The target is a putative GNAT family acetyltransferase from Longispora.

Target sequence: MIIRRATMADTAHLRALRIEALADAPLAFATKLDEALSRPNETWVEATARGAAGVEQVQFVAEVDGRIVGSSIGLARDDHTYVIGVYIQPAHRGRGLLGGIIGALAHWSVACGRPELRLDVTSAAAQRAYQKMGFVETGRGPGFTPLSTWSKVFMALPLPCAAVADGPGGHAR

Starting binder: MEEAVATFPNRSGKVVILSFKDGKLIFRQGDTEVTVNLKAYSPEERRERLRILARQLPPRAAKLLEEVNR

The two are predicted to dock like this:
């Protein structure tokens, strides 16, 4: 497996993965599937360019056998990196890919002078996975949709954190 | 045939094809094809996902999702 920064060559695959994520986990994201299906290609190109540049945001991908099977985005904030768009294809879950992506985001965050990761979760399974990585709950709010039966849980991870430091073959350098 | 198909325009008028075959939802728009394997989930998780998606999509797609969810 490989954890790496997105490149412009990834644009079509990242669009497809994002649409898959919205169809697969419609309560986990603020964006709705019909909105994403309607976005012009230029918007996807621009989003990939921002993620590849690694300035105001960064995107990391998990690659298995030459295929992108997971991704997340880190948004630069004043004193933290805000982590969004976390998705791993179901067949590739439970194999350390989430930890690899979070480790890459943590490394980028520290290198940019941001001593904390923050994210929102909408499921108990996701909350437990992040707790095992050392994230702690910092608050709760309304879900992304009125249909959600779960509150959004805000979580934070102070950095540096040994539990999410380098995975094998990570881009931490 | 054990397929179900719905064709609908997105907000910009481009054609989206939603199909169901062999436990998989397949979304196709132009050169993009996306597959969601519903067999990866418990029946309860699958039903919840389909109900939520049916509320997000135009009527023809919503009807297909309701039929799959029976």

All structures and binding effects here were computed rather than measured, and the predictions could be mistaken.

The first design, R51A in the binder's helix, was expected to raise affinity for the target. Neither arginine nor alanine made steady contact from this position, but the binder's nearby Glu48 began to pack against target Leu27. Any benefit was probably indirect. R51A was kept, and this design became the parent.

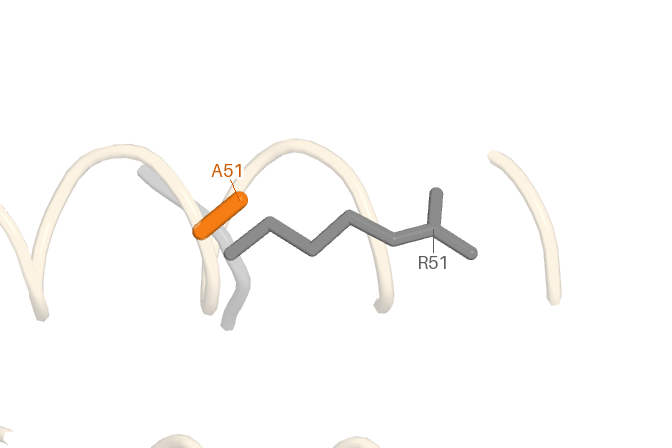
R51A, with no target residue close enough to draw; close-ups show the old side chain in gray, the new one in orange and target residues in blue. Dashes in these pictures mark polar contacts in a single prediction; the text goes by what most predictions agree on, which may be fewer bonds.

With R55V introduced in the same helix, the predicted verdict for binding was no real change. Valine rested against target Leu147 just as arginine had, suggesting that this contact needed some hydrocarbon surface but no positive charge. The parent stayed as it was.

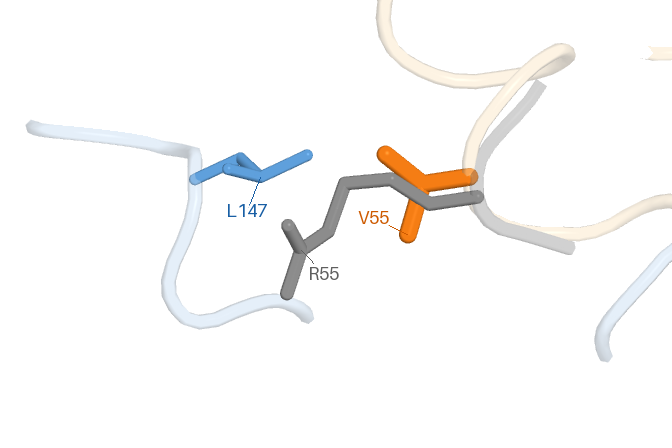
R55V beside target Leu147.

For L57H, the predicted change in binding was a large decrease. Leu57, in the loop after the binder's helix, had packed against target Leu33 and Asp34. With histidine there, no reliable binding pose emerged. A flat, polar ring may have been a poor substitute for leucine against the target's own hydrophobic side chain.

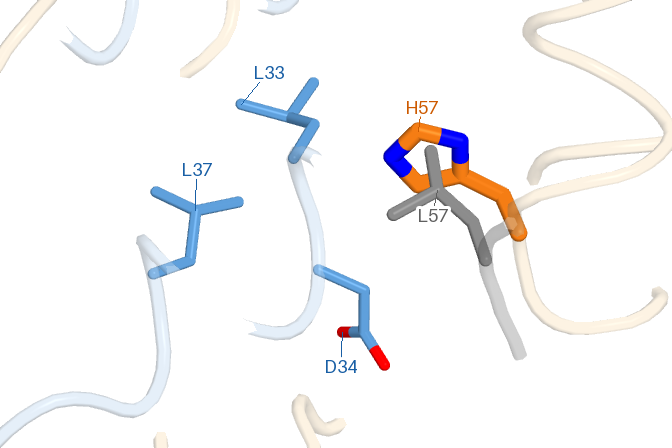
L57H with target Leu33, Asp34 and Leu37.

V34N was likely a major setback. On the binder's fourth strand, Val34 had sat against target Ala16, Ile19 and Glu20. Asparagine lost touch with Glu20, and binder Thr32 came away from Ala16, although binder Gln29 gained a hydrogen bond to target Arg15. Burying a polar amide against alanine and isoleucine was probably costly.

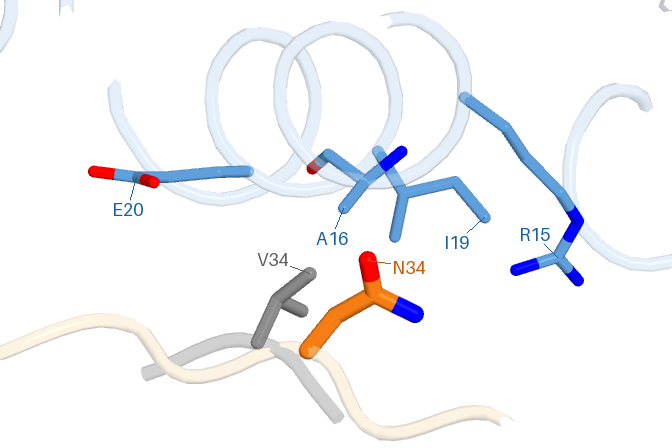
V34N with target Arg15, Ala16, Ile19 and Glu20.

A40R was expected to raise affinity substantially. Alanine in this binder loop had made no steady contact, whereas arginine stretched to target Pro90 and Ala91. Binder Gln29 also gained a hydrogen bond to target Arg15, while binder Tyr41 stopped packing against Asp24. The long side chain seemed to help by reaching unused surface, with no salt bridge involved. This design became the parent.

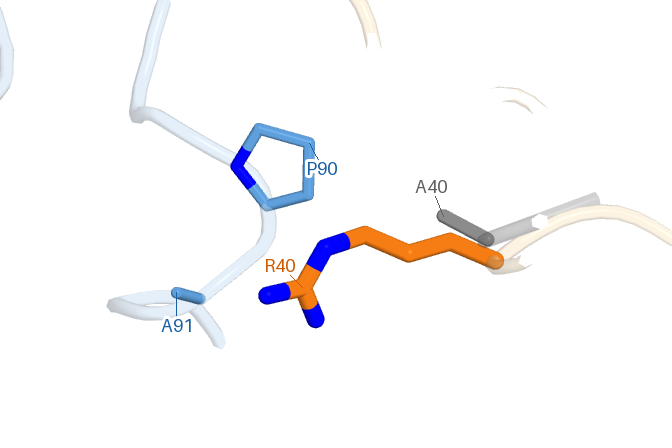
A40R with target Pro90 and Ala91.

Once Q56I was introduced, the computed verdict was severe impairment. Gln56, near the end of the binder's helix, had packed against target Lys32 and hydrogen-bonded to the backbone of Leu33. Isoleucine's side chain cannot make that bond, and the design could not be placed on the target with confidence.

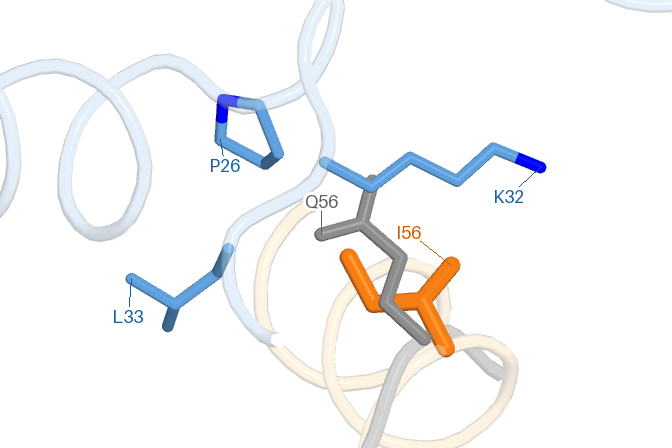
Q56I laid onto the parent's pose, with target Pro26, Lys32 and Leu33.

The modelled effect of L57I on binding was a steep drop. Isoleucine kept none of leucine's steady packing against target Leu33 and Asp34, and the bond from binder Gln29 to target Arg15 disappeared. Isoleucine is just as greasy as leucine but branches closer to the backbone. Taken with the histidine result, this suggested that leucine's particular shape mattered.

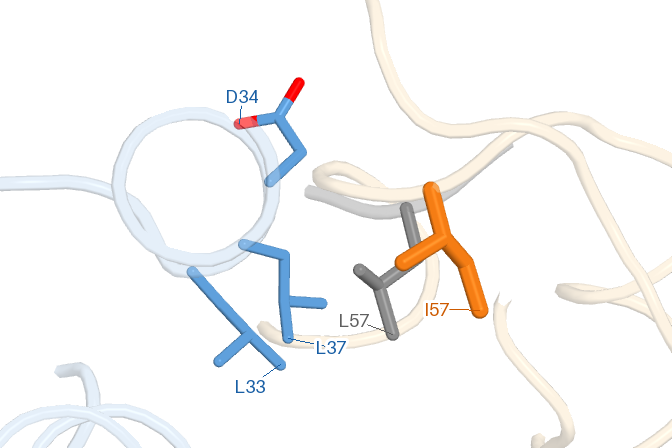
L57I with target Leu33, Asp34 and Leu37.

V34I and R40W together were likely a setback. Isoleucine still touched target Ala16, Ile19 and Glu20, and tryptophan still reached Pro90 and Ala91. Binder Tyr41 regained its packing on target Asp24, while binder Gln29 lost its bond to Arg15. Such similar contacts explained little, and neither edit could be blamed individually. Both were dropped.

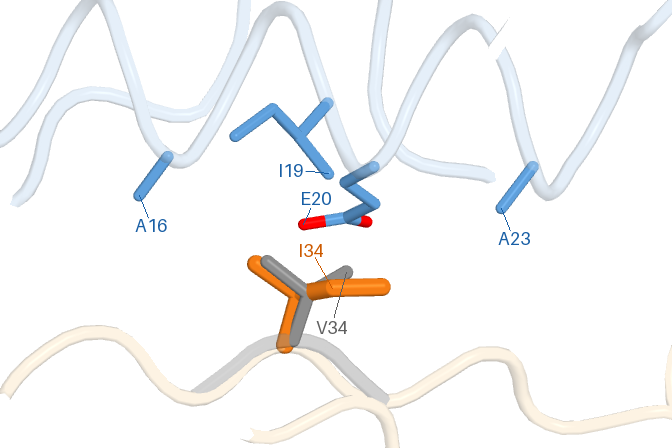
V34I with target Ala16, Ile19, Glu20 and Ala23.

R49A was expected to lower affinity sharply. From the binder's helix, Arg49 had donated a hydrogen bond to the backbone of target Asp24, an acidic residue well suited to a positive neighbour. Alanine had neither the reach nor the donor group, and no dependable pose was found, so the arginine may have helped anchor the helix.

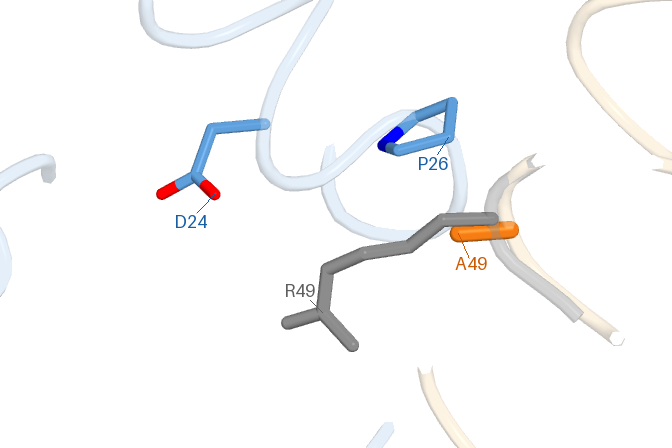
R49A laid onto the parent's pose, with target Asp24 and Pro26.

With N10S and E48Q introduced together, the predicted verdict was improvement. On the binder's first strand, serine gave up asparagine's hydrogen bond to the backbone of target Leu37 and packed against Leu37 and Ser38. Nearby, binder Ser12 and Lys14 gained bonds to the backbones of target Ser38 and Arg39, respectively, though binder Arg11 stopped packing on Ser38.

In the helix, Glu48 had by now only grazed target Leu27. Gln48 packed against it and bonded to the backbone of target Leu147, perhaps because an amide can donate a hydrogen bond where a carboxylate cannot. Either edit or both could have supplied the gain, and both went into the new parent.

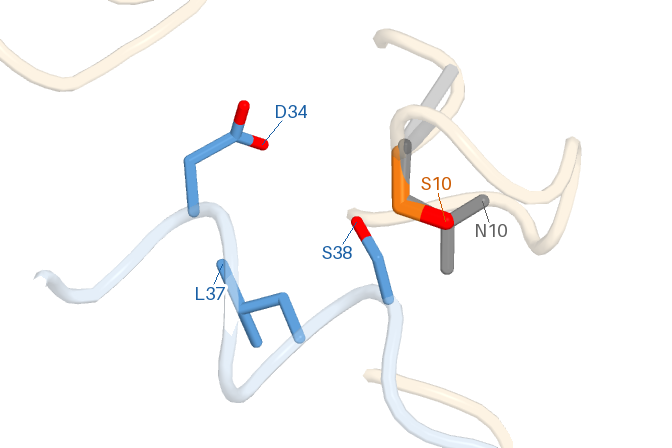
N10S with target Asp34, Leu37 and Ser38.

For K14F, the computed change in binding was a decrease. Lys14, on the binder's second strand, had bonded to the backbone of target Arg39, despite lying near the like charge of Arg15. Phenylalanine removed that repulsion but made no steady contact, and binder Ser10 lost its packing on target Leu37. The ring seemed a poor match for this polar spot.

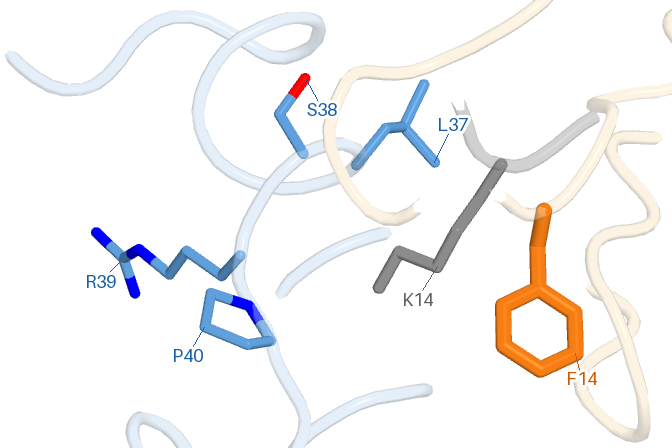
K14F with target Leu37, Ser38, Arg39 and Pro40.

K39R was likely a wash. Neither side chain in this binder loop engaged the target steadily, and the charge was unchanged. Elsewhere, binder Leu53 picked up target Leu33 while binder Arg11 let go of Glu35, with no evident net effect. The parent kept its lysine.

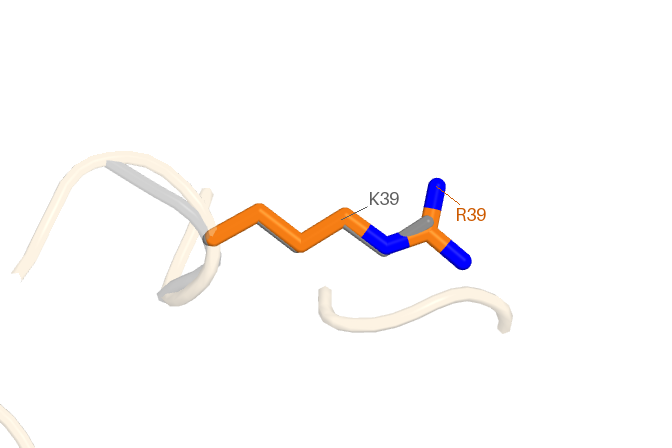
K39R, with no target residue close enough to draw.

Q56A was expected to weaken binding greatly. As with isoleucine, no convincing pose remained once glutamine's packing on target Lys32 and its bond to the Leu33 backbone were removed. Since a small side chain fared as poorly as a bulky one, the missing amide was a more plausible cause than crowding.

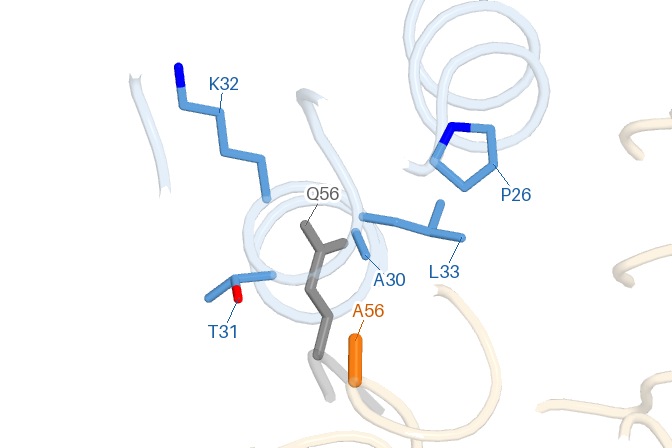
Q56A with target Pro26, Ala30, Thr31, Lys32 and Leu33.

When K14Q was introduced, the modelled verdict was essentially no change. Glutamine only brushed target Leu37, Ser38 and Arg39, and binder Val16 lost its contact with Leu37. Losing the bond to Arg39 may have been offset by relief from the repulsion with target Arg15. Phenylalanine had lost the same bond, so its penalty more likely reflected its bulk or greasiness. The parent retained Lys14.

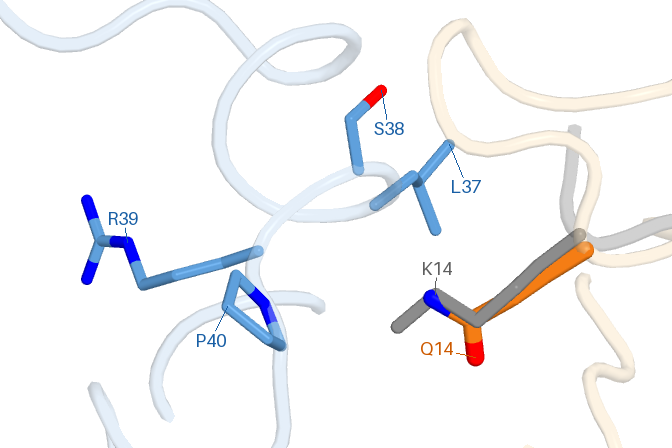
K14Q with target Leu37, Ser38, Arg39 and Pro40.

For S10W combined with R55F, the predicted change in binding was a large decrease. Tryptophan kept serine's neighbours and added hydrogen bonds to target Ser38 and the Asp34 backbone, while phenylalanine touched target Pro146 as well as Leu147. However, binder Arg11 lost its salt bridge to Asp34, its packing on Glu35 and its backbone bond to Ser38. The tryptophan may have displaced it at a cost greater than the new contacts repaid, though the edits were not tested separately.

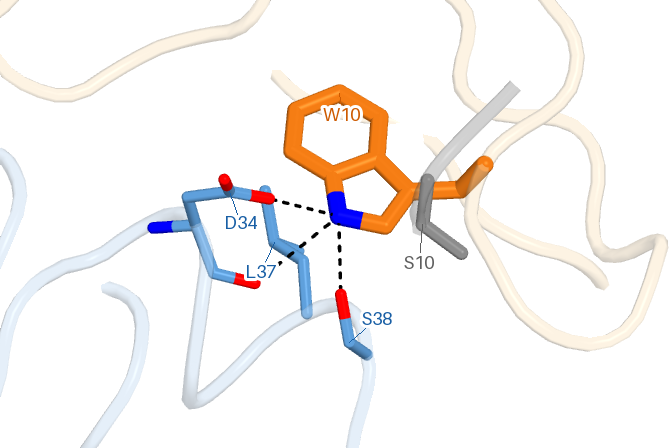
S10W with target Asp34, Leu37 and Ser38.

R49H was likely a setback. Arginine had bonded to the backbone of target Asp24 and packed on Pro26. Histidine bonded to the Ala23 backbone instead and packed on Asp24 and Pro26. Binder Tyr41 gained a bond to the Asp24 backbone and binder Pro58 met target Asp34, but Gln48 slipped off target Leu27. Histidine appeared to do part of a job that alanine could not do at all, perhaps limited by its shorter reach and weaker charge.

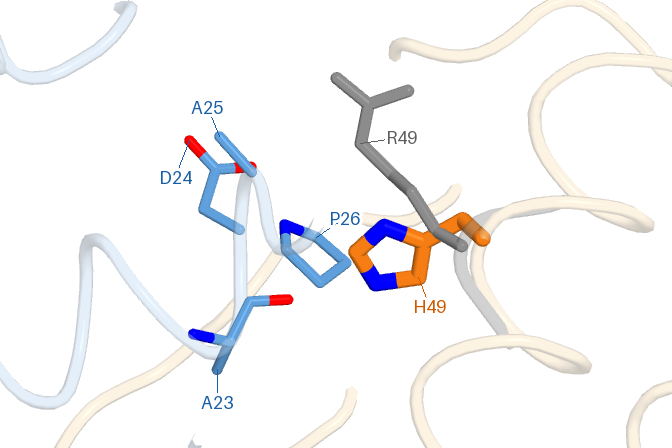
R49H with target Ala23, Asp24, Ala25 and Pro26.

R11T together with L53M was expected to lower affinity markedly. Threonine barely reached target Ser38, giving up the loop arginine's backbone bond to it, the salt bridge to Asp34 and the packing on Asp34 and Glu35. Binder Ser10, Ser12 and Lys14 also lost contacts, although Phe8 found target Leu37. In the helix, methionine kept target Ala23 but traded Pro26 for Leu33. A loosened loop was a plausible cause, but the methionine could have contributed.

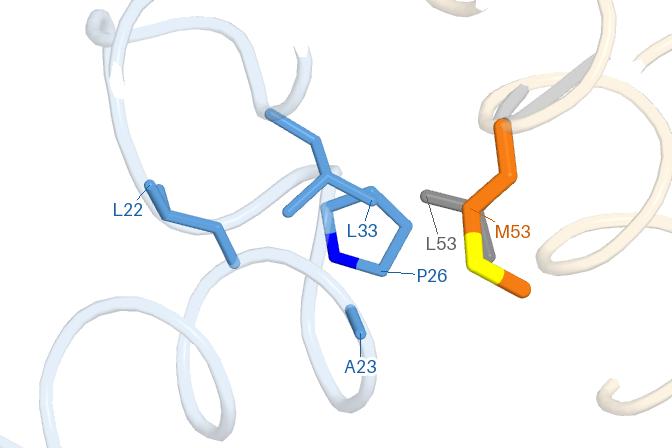
L53M with target Leu22, Ala23, Pro26 and Leu33.

With I52V introduced, the predicted verdict was little or no change. Valine in the binder's helix packed against target Pro26, Leu27 and Leu147, as isoleucine had. This hydrophobic patch apparently tolerated a slightly smaller side chain, and the parent was left unchanged.

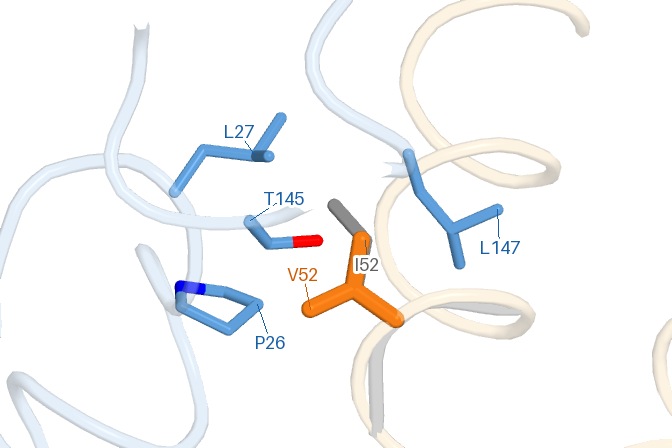
I52V with target Pro26, Leu27, Thr145 and Leu147.

The best design overall carried N10S, A40R, E48Q and R51A. Its interface was modelled with confidence, and it was predicted to bind far better than the starting design.

Final binder: MEEAVATFPSRSGKVVILSFKDGKLIFRQGDTEVTVNLKRYSPEERRQRLAILARQLPPRAAKLLEEVNR

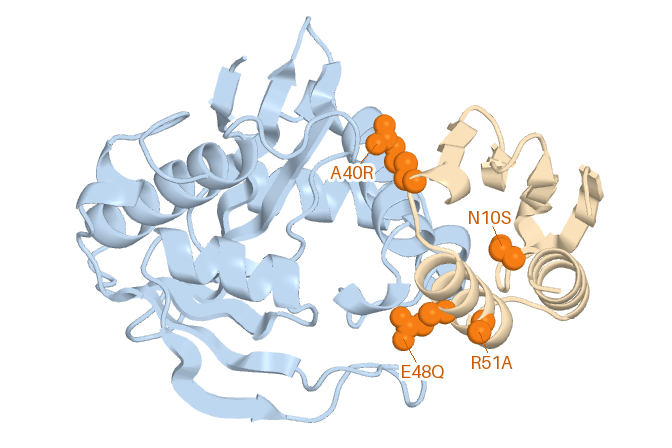
The final complex, with the target in pale blue, the binder in pale orange and the side chains that differ from the start as orange spheres.

For this target, the predictions favored hydrophobic packing along its helices, secured by hydrogen bonds to its backbone. The clearest preferences in the binder were valine over asparagine at 34, against target Ala16 and Ile19, and leucine at 57, against target Leu33. Glutamine at 56 and arginine at 49 supplied long hydrogen-bond donors for the backbones of target Leu33 and Asp24. Binder Phe27, never varied, and Leu53, never varied alone, added packing around target Ala23.

Around that core, the predictions favored arginine at binder position 40 to reach target Pro90, and alanine over arginine at 51. Serine at 10 and glutamine at 48 were favored as a pair. Arginine at 11, facing target Asp34, looked worth keeping, although that evidence came from combined edits. There was more freedom at binder positions 39, 52 and 55, and at 14 with a polar side chain.

The changes to avoid, by these predictions, were removing the donors at binder positions 49 and 56, putting polar groups at 34 or 57, altering leucine's branching at 57, and placing an aromatic ring at 14 or possibly 10. Extra contacts were no guarantee of better predicted binding when established ones were lost along the way.